# Binder replacements against UPF0237 protein HMPREF1085_01304

Target sequence: MNKAIITVVGKDRVGIIAGVCTYLAENQINILDITQTIVKGFFNMMMVVDVENITKSFGEVAQELEQVGEEIGVSVKIQREEIFLKMHRI

Starting minibinder sequence: SHFNLYALAPLLRHLFDMVMFLGKDSPRIKRLFERLMEVLERGDPDTKAEFRRVSREIIRELRRQGEEDLAEMMRRNFAFFDRFFDR

The two are predicted to dock like this:
């Protein structure tokens, strides 16, 4: 199970969706669900994505998505949805 | 197994910061968001009902303040989070 949620928040402008989704496509990250609104001139988007096929660490993906956001002028955060199950020691 | 929704807390804080930036300065909204964060930390069956209850209070308070657009944004985003409770 390798689902993650992306949030995108910032002043609305041309190219936000294109920039984020281009990164996702280049890194084999499939989009499963999207909701998007514009409130008071600010862009708000949430996505459920599948990170099963990434070839770099999740931490690298998170950092690179933040960098994509910085280049566009918005804040991009990604977080894994899945529960981490710990095995008990005997 | 224990379902821990605390991993969603950074995303909720992201949304909270947007609401506080764009909306009215509201100690009540701040307290409701803080309560929501605490509810997510628990992760038991009552957590889902409490999450929904606090979420409705946030939406209702935003509407009371005349922040209909922020209320609708939060309704849509909370529906996104709520899907995890139904899996």
């Amino acid at each position: 199970m390798n689902k993650a949620i992306i949030t995108v928040v910032g002043k609305d402008r041309v190219g936000i969706i294109a920039g984020v989704c281009t990164y996702l496509a280049e890194n084999q990250i499939n989009i499963l669900d999207i909701t998007q609104t514009i409130v008071k001139g600010f862009f708000n988007m949430m996505m459920v994505v599948d990170v099963e096929n990434i070839t770099k660490s999740f931490g690298e993906v998170a950092q690179e998505l933040e960098q994509v956001g910085e280049e566009i002028g918005v804040s991009v955060k990604i977080q894994r949805e899945e529960i981490f199950l710990k095995m008990h020691r005997i | 197994s224990h379902f821990n929704l605390y991993a969603l807390a950074p995303l909720l804080r992201h949304l909270f910061d947007m609401v506080m930036f764009l909306g009215k300065d509201s100690p009540r909204i701040k307290r409701l968001f803080e309560r929501l964060m605490e509810v997510l930390e628990r992760g038991d069956p009552d957590t889902k009902a409490e999450f929904r209850r606090v979420s409705r209070e946030i939406i209702r308070e935003l509407r009371r303040q005349g922040e209909e657009d922020l209320a609708e944004m939060m309704r849509r985003n909370f529906a996104f989070f709520d899907r995890f409770f139904d899996r």

All structures here are modelled, and every binding outcome is a prediction drawn from them rather than a measurement.

## N to D at position 4, L to M at position 22

Binder N4 has no steady target contact, while L22, in helix 1, lies against target K40 and F42. What do aspartate and methionine do here?

Predicted affinity decreases, so the starting design remains the running best. D4 grazes target E81 and M22 keeps the leucine's partners, but binder D69 loses its salt bridge to target K40. Charge repulsion near E81 or disturbed packing around K40 could be responsible.

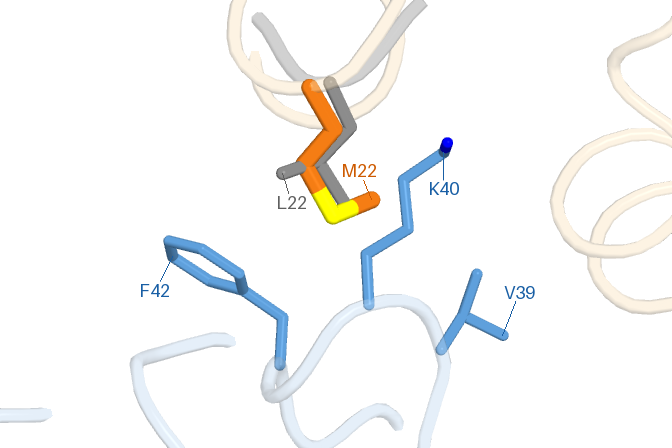
L to M at position 22 beside target V39, K40 and F42, with the old side chain gray, the new one orange and target residues blue. Only one of the repeated predictions is pictured each time, with dashes for its possible hydrogen bonds; the description keeps to bonds found in a majority of the models.

## N to E at position 4, L to N at position 70

In helix 4, binder L70 rests on target V39 and K40. What if it turns polar while the unengaged N4 turns acidic?

Predicted affinity is far lower, and neither replacement is kept. The variant cannot be placed reliably on the target, so its contacts are unknown. Loss of the hydrophobic leucine is one plausible cause.

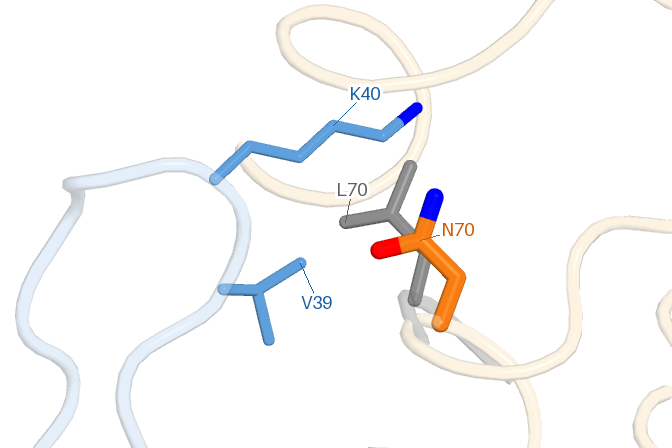
L to N at position 70, with target V39 and K40.

## M to L at position 18, R to K at position 76

Binder M18 touches target V9, F42 and N44, while R76, in helix 4, hydrogen-bonds to target T35 and the Q36 backbone. Do two conservative replacements matter?

Predicted binding is improved, making this the running best. L18 touches target V9 and N44, and K76 lies against target T37. Binder L11 and L15 now reach target M46, and binder H14 trades its hydrogen bond with target S75 for one with N44. Helix 1 may sit better on the target's strands, though either replacement could be responsible.

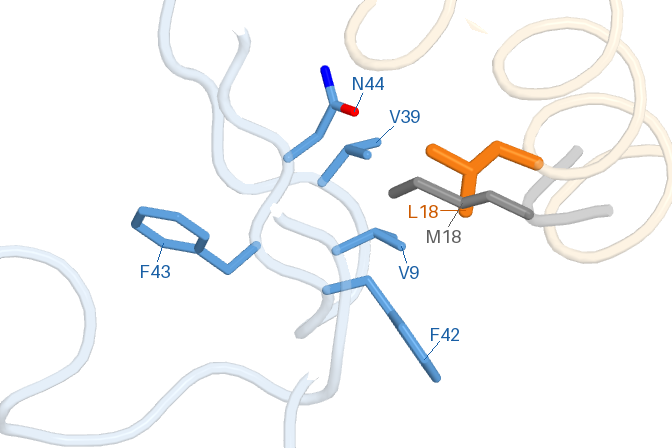
M to L at position 18 among target V9, V39, F42, F43 and N44.

## D to E at position 25, F to S at position 84

Binder loop residue D25 has no lasting target contact, whereas binder F84 touches target I5 and V48. How does a variant with glutamate and serine fare?

Its predicted affinity is higher, and both replacements carry forward. E25 stays unengaged, S84 skims target D33, V48 and E81, and binder R83 gains a hydrogen bond to the target's I34 backbone. Removing the bulky ring may let the end of helix 4 settle against that strand.

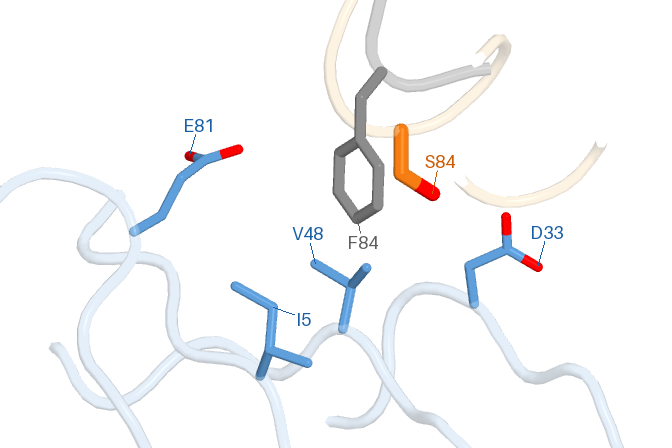
F to S at position 84, with target I5, D33, V48 and E81.

## L to D at position 22, F to I at position 80

Binder L22 covers target V39, K40 and F42, and binder F80 spans target D33, I34, T35, M46, M47 and V48. What happens with aspartate and isoleucine?

Predicted binding is greatly reduced, and the running best stands. D22 has no steady partner, while I80 retains most of the ring's neighbours. The binder shifts, separating its L11 from target I5. An acid probably suits the largely nonpolar patch poorly, and isoleucine may not fill the ring's space.

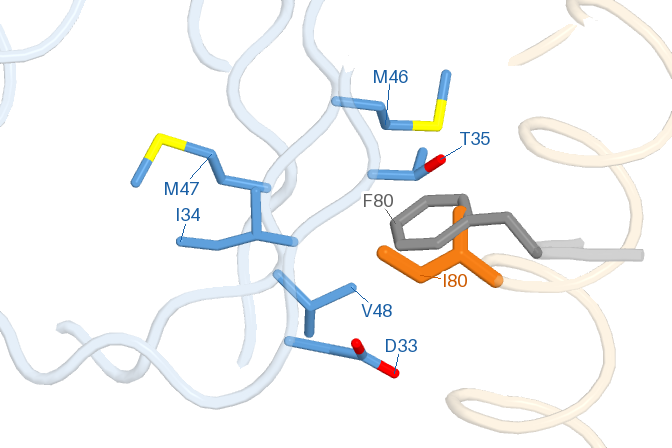
F to I at position 80 against target D33, I34, T35, M46, M47 and V48.

## N to L at position 4, M to N at position 73

Binder N4 now brushes target E81, E82 and F84, and M73, in helix 4, rests on target T37 and V39. What follows when the first becomes hydrophobic and the second polar?

Predicted affinity decreases sharply, so the variant is dropped. L4 makes no steady contact. N73 keeps the methionine's partners and hydrogen-bonds to target N44, but the binder moves, and its H14 and L15 leave target M46. The new bond apparently cannot offset the lost packing.

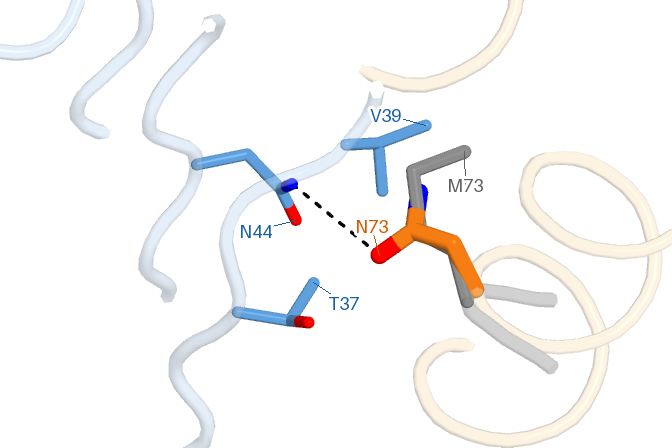
M to N at position 73, with target T37, V39 and N44.

## H to D at position 2, F to T at position 3, N to I at position 4

In the binder's opening loop, H2 is unengaged, F3 grazes target F84, and N4 lightly meets target E81, E82 and F84. What does rewriting this stretch do?

Predicted affinity is lower, and the old loop stays. D2 and T3 find no steady partners, and I4 only skims target E81. Light contacts may add up, but these small differences do not clearly explain the result.

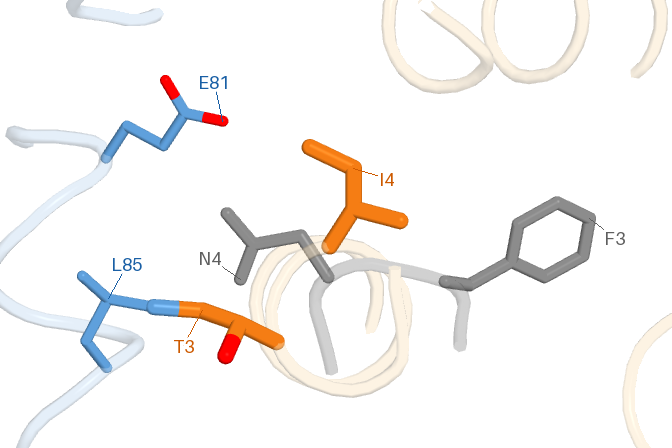
F to T at position 3 and N to I at position 4 near target E81 and L85, with the old binder laid onto the new pose.

## L to Y at position 5, L to I at position 15

In helix 1, binder L5 has no regular target partner and L15 touches target M46. How do tyrosine and isoleucine compare?

Together they reduce predicted binding and are set aside. Y5 is unengaged and I15 still meets M46, but binder L11 and H14 lose that residue and contact target T7. Isoleucine branches close to the backbone, which may alter how the helix sits.

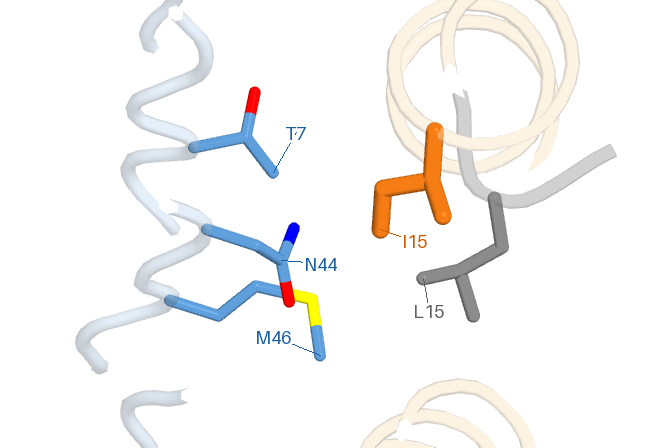
L to I at position 15 beside target T7, N44 and M46.

## L to I at position 22, L to V at position 70

Binder L22 and L70 both touch target V39 and K40, and L22 also reaches target F42. What changes with other branched hydrophobic residues?

Predicted affinity decreases, so both leucines remain. I22 keeps the same partners, but V70 no longer reaches V39, and binder D69 loses its packing against K40. Valine may be too short for this site.

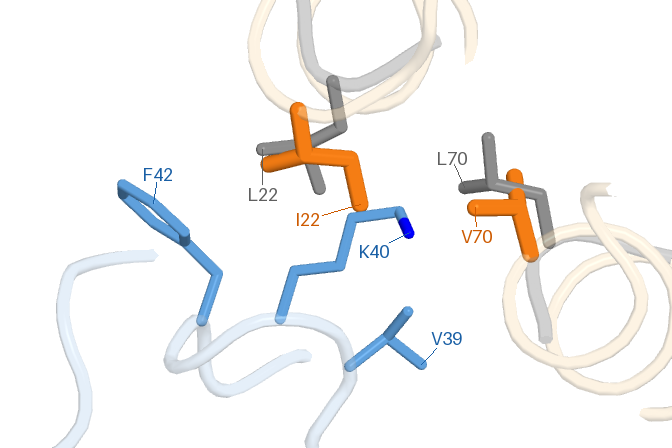
L to I at position 22 and L to V at position 70, with target V39, K40 and F42.

## P to S at position 10, L to M at position 11

Binder P10 lies against target Q79, and its helix 1 neighbour L11 against target I5 and M46. What do serine and methionine bring?

Predicted binding is reduced, leaving the running best in place. M11 keeps the leucine's partners, but S10 lets go of Q79, and binder H14 and F85 lose target M46 and I5, respectively. Thinner packing is a likely reason.

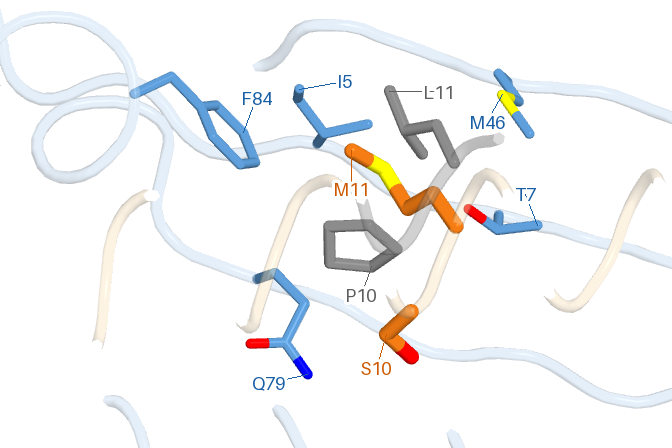
P to S at position 10 and L to M at position 11 among target I5, T7, M46, Q79 and F84.

## A to Q at position 7, R to Y at position 87

Binder A7, in helix 1, hydrogen-bonds through its backbone to target Q79, while the terminal R87 currently has no steady contact. What is the effect of glutamine and tyrosine?

Predicted affinity increases, and this variant becomes the running best. Q7 keeps the backbone bond, lies against target Q79 and E81, and hydrogen-bonds to the target's R80 backbone. Binder N4 also bonds to the target's E82 backbone. With Y87 unengaged, the longer reach at position 7 is the likelier explanation, though it is not tested alone.

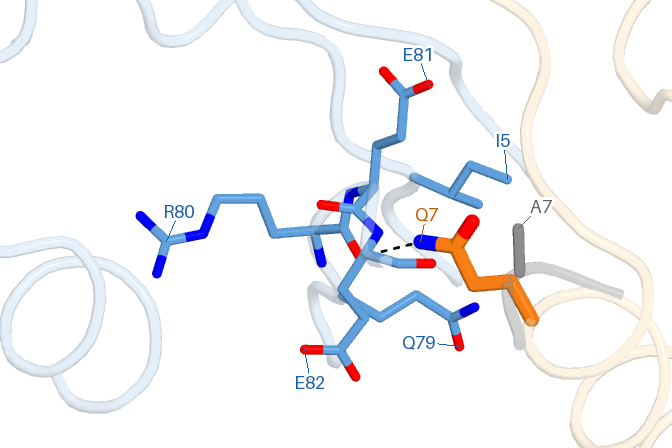
A to Q at position 7, with target I5, Q79, R80, E81 and E82.

## P to R at position 10, M to E at position 37

Binder P10 now only grazes target Q79, and M37, in helix 2, has no lasting target contact. Do charges here make a difference?

Predicted binding is essentially unchanged, and the variant is not adopted. R10 touches and hydrogen-bonds to Q79, while E37 stays unengaged. Binder S84 gains a bond to target D33, but binder N4 and Q7 lose bonds to target E82 and Q79. Gains and losses may cancel.

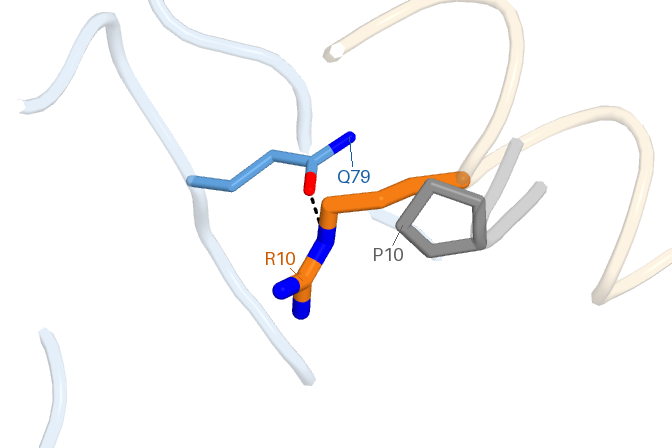
P to R at position 10 beside target Q79.

## L to H at position 18, L to I at position 22

Binder L18 meets target V9 and N44, and L22, a helical turn away, meets target V39, K40 and F42. How do histidine and isoleucine fare?

Predicted affinity is much lower, so the leucines stay. H18 contacts target V9, G10 and F42 but not N44, and I22 loses K40. Binder N4, Y6 and Q7 also lose contacts. A polar ring may fit poorly beside V9, although I22, also present in an earlier variant with reduced predicted binding, could contribute.

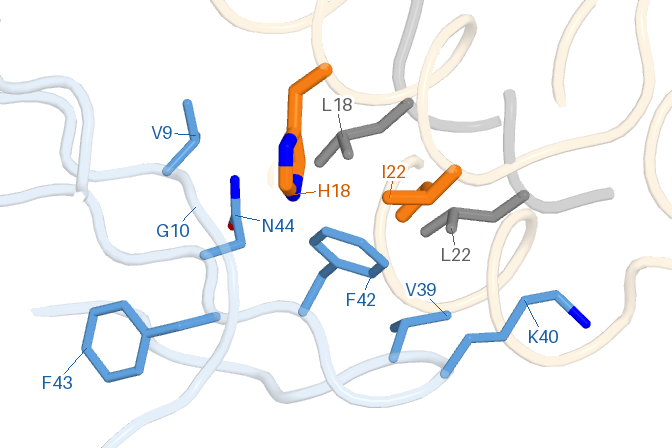
L to H at position 18 and L to I at position 22 among target V9, G10, V39, K40, F42, F43 and N44.

## D to E at position 69, R to K at position 83

In helix 4, binder D69 touches target V39 and K40, and binder R83 touches target D33, forming salt bridges with K40 and D33 respectively. What happens when the shapes change but the charges stay?

Predicted affinity decreases, and neither replacement carries forward. E69 touches only V39, losing its salt bridge. K83 keeps its bridge but loses the accompanying packing. Side-chain geometry seems to matter along with charge.

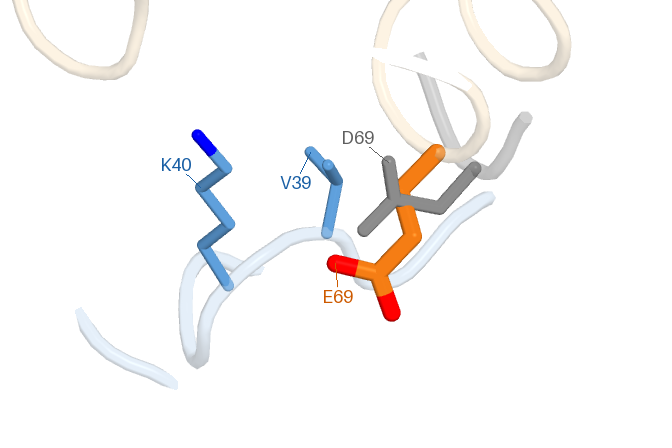
D to E at position 69, with target V39 and K40.

## Y to F at position 6, L to A at position 11, L to K at position 22

Along the binder's helix 1, Y6 touches target F84, L11 touches target I5 and M46, and L22 covers target V39, K40 and F42. What do these replacements do together?

They greatly reduce predicted binding, and the running best holds. F6 keeps its partner, but A11 loses I5 and K22 loses V39. Alanine probably leaves a gap, and lysine puts a positive charge beside target K40.

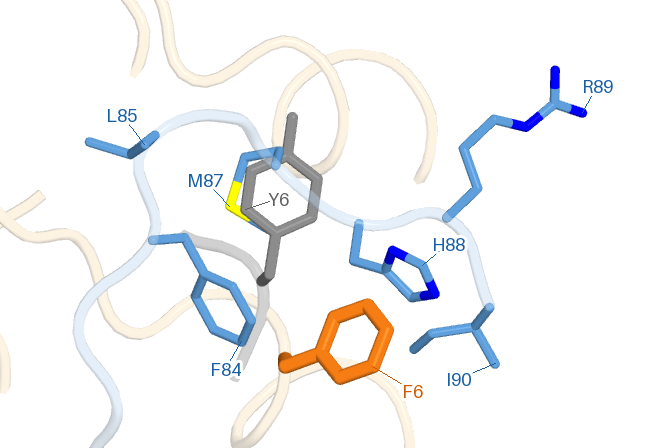
Y to F at position 6 near target F84, L85, M87, H88, R89 and I90.

## N to S at position 4, Q to I at position 7, P to Y at position 10

Binder N4 hydrogen-bonds to the target's E82 backbone. Binder Q7 touches target Q79 and E81 and bonds to Q79 and the R80 backbone, while binder P10 brushes Q79. What comes of serine, isoleucine and tyrosine?

Predicted affinity is higher, and all three join the running best. S4 hydrogen-bonds to target E81, I7 nestles against target I5, Q79 and R80, and Y10 lies on Q79. Binder R83 and S84 also gain bonds to the target's I34 backbone and D33. Added packing may outweigh the bonds given up, and removing proline may steady the helix.

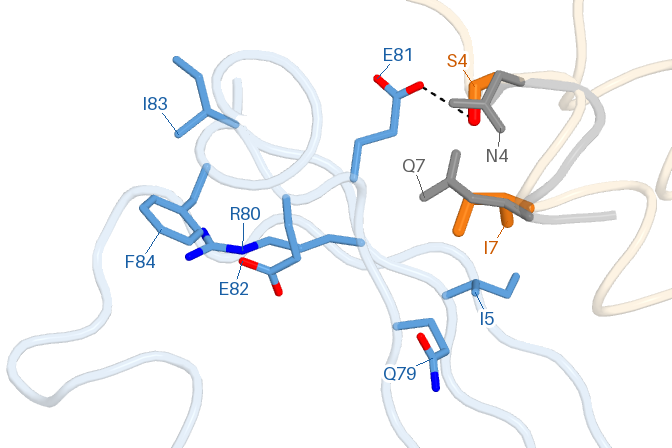
Q to I at position 7 and N to S at position 4, with target I5, Q79, R80, E81, E82, I83 and F84.

## F to E at position 21, S to L at position 84

Binder F21 rests against target F42, and binder S84 hydrogen-bonds to target D33. What if the ring becomes an acid and the serine becomes hydrophobic?

Predicted binding is reduced, so F21 and S84 remain. E21 has no steady partner, L84 only skims target I5 and V48, and binder K76 and R83 lose their bonds to the target's backbone. Lost aromatic contact or renewed bulk at position 84 could explain this.

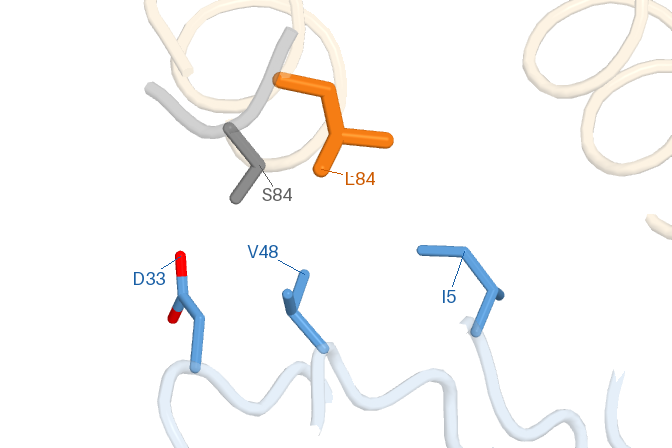
S to L at position 84 beside target I5, D33 and V48.

## H to V at position 14, F to I at position 81

Binder H14 touches target V9 and M46 and hydrogen-bonds to target N44. Binder F81 meets M46 from helix 4. What do smaller, branched residues do?

Predicted affinity stays about level, and the running best is retained. V14 makes only glancing contact with V9 and M46, and I81 has no steady partner. Binder I7 and F80 gain target E81 and M47, respectively, which may compensate, but the contacts do not fully explain this tolerance.

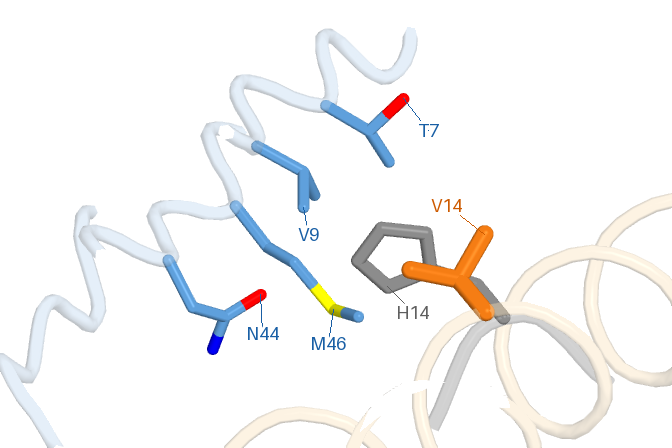
H to V at position 14, with target T7, V9, N44 and M46.

## H to Q at position 14, F to L at position 21, R to Y at position 83

Binder H14 contacts target V9, N44 and M46, and binder F21 meets target F42. Binder R83 lies against target D33 in a salt bridge and bonds to the target's I34 backbone. How does this variant compare?

Its predicted affinity is lower, and it is discarded. Q14 grazes target T7, L21 still meets F42, and Y83 only brushes D33. Because the previous variant tolerates losing H14, the missing arginine interactions are a likelier cause, though nothing isolates them.

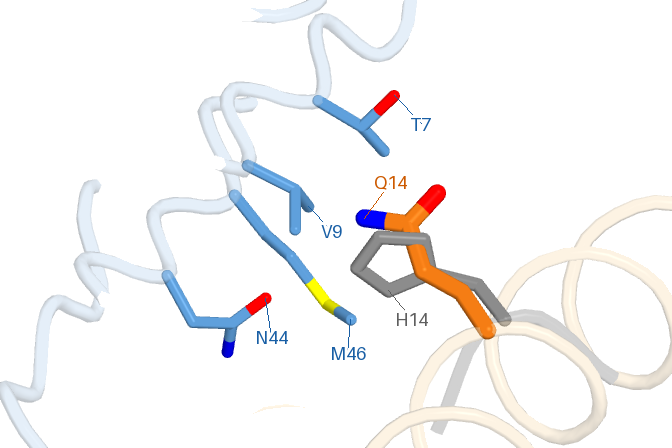
H to Q at position 14, with target T7, V9, N44 and M46.

## The overall best design

The best design carries S4, I7, Y10, L18, E25, K76, S84 and Y87, and its predicted affinity is far higher than the starting binder's. Its interface is modelled with confidence.

Final sequence: SHFSLYILAYLLRHLFDLVMFLGKESPRIKRLFERLMEVLERGDPDTKAEFRRVSREIIRELRRQGEEDLAEMMRKNFAFFDRSFDY

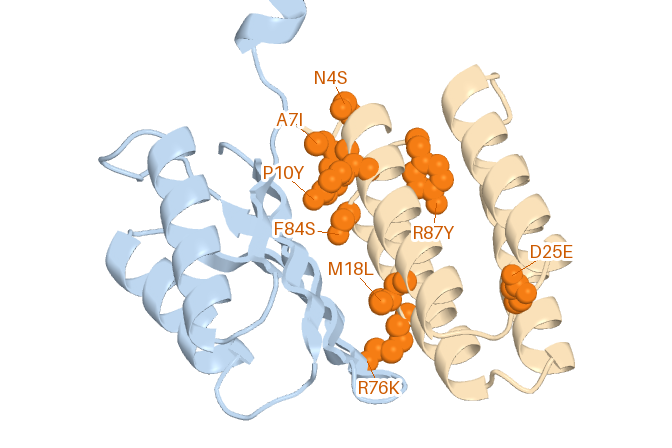
The whole final complex, with the target pale blue, the binder pale orange and side chains that differ from the start as orange spheres.

## What this target wants from a binder

The predictions favor hydrophobic side chains from helices 1 and 4 laid across the target's strands. Binder L11 and L15 cover target M46, L18 sits by target V9, and F21 meets target F42. Binder L22, L70 and M73 surround target V39, while the binder's F80 ring spans the strands bearing target T35 and M46. Since replacements come in groups, individual preferences remain inferences.

Around this core, the predictions favor complementary charges, with binder E67 and D69 facing target K40 and binder R83 facing target D33. They also favor small polar residues at binder positions 4 and 84, and side chains at 7 and 10 large enough to lie against target Q79. Binder positions 14 and 81 appear to allow some variation.

The predictions argue against polar or charged residues at binder positions 18, 21, 22, 70 and 73, and against smaller side chains at 11, 70 and 80. Even conservative replacements at 15, 22, 69 and 83 appear in variants with lower predicted affinity, so shape deserves as much care as charge and hydrophobicity.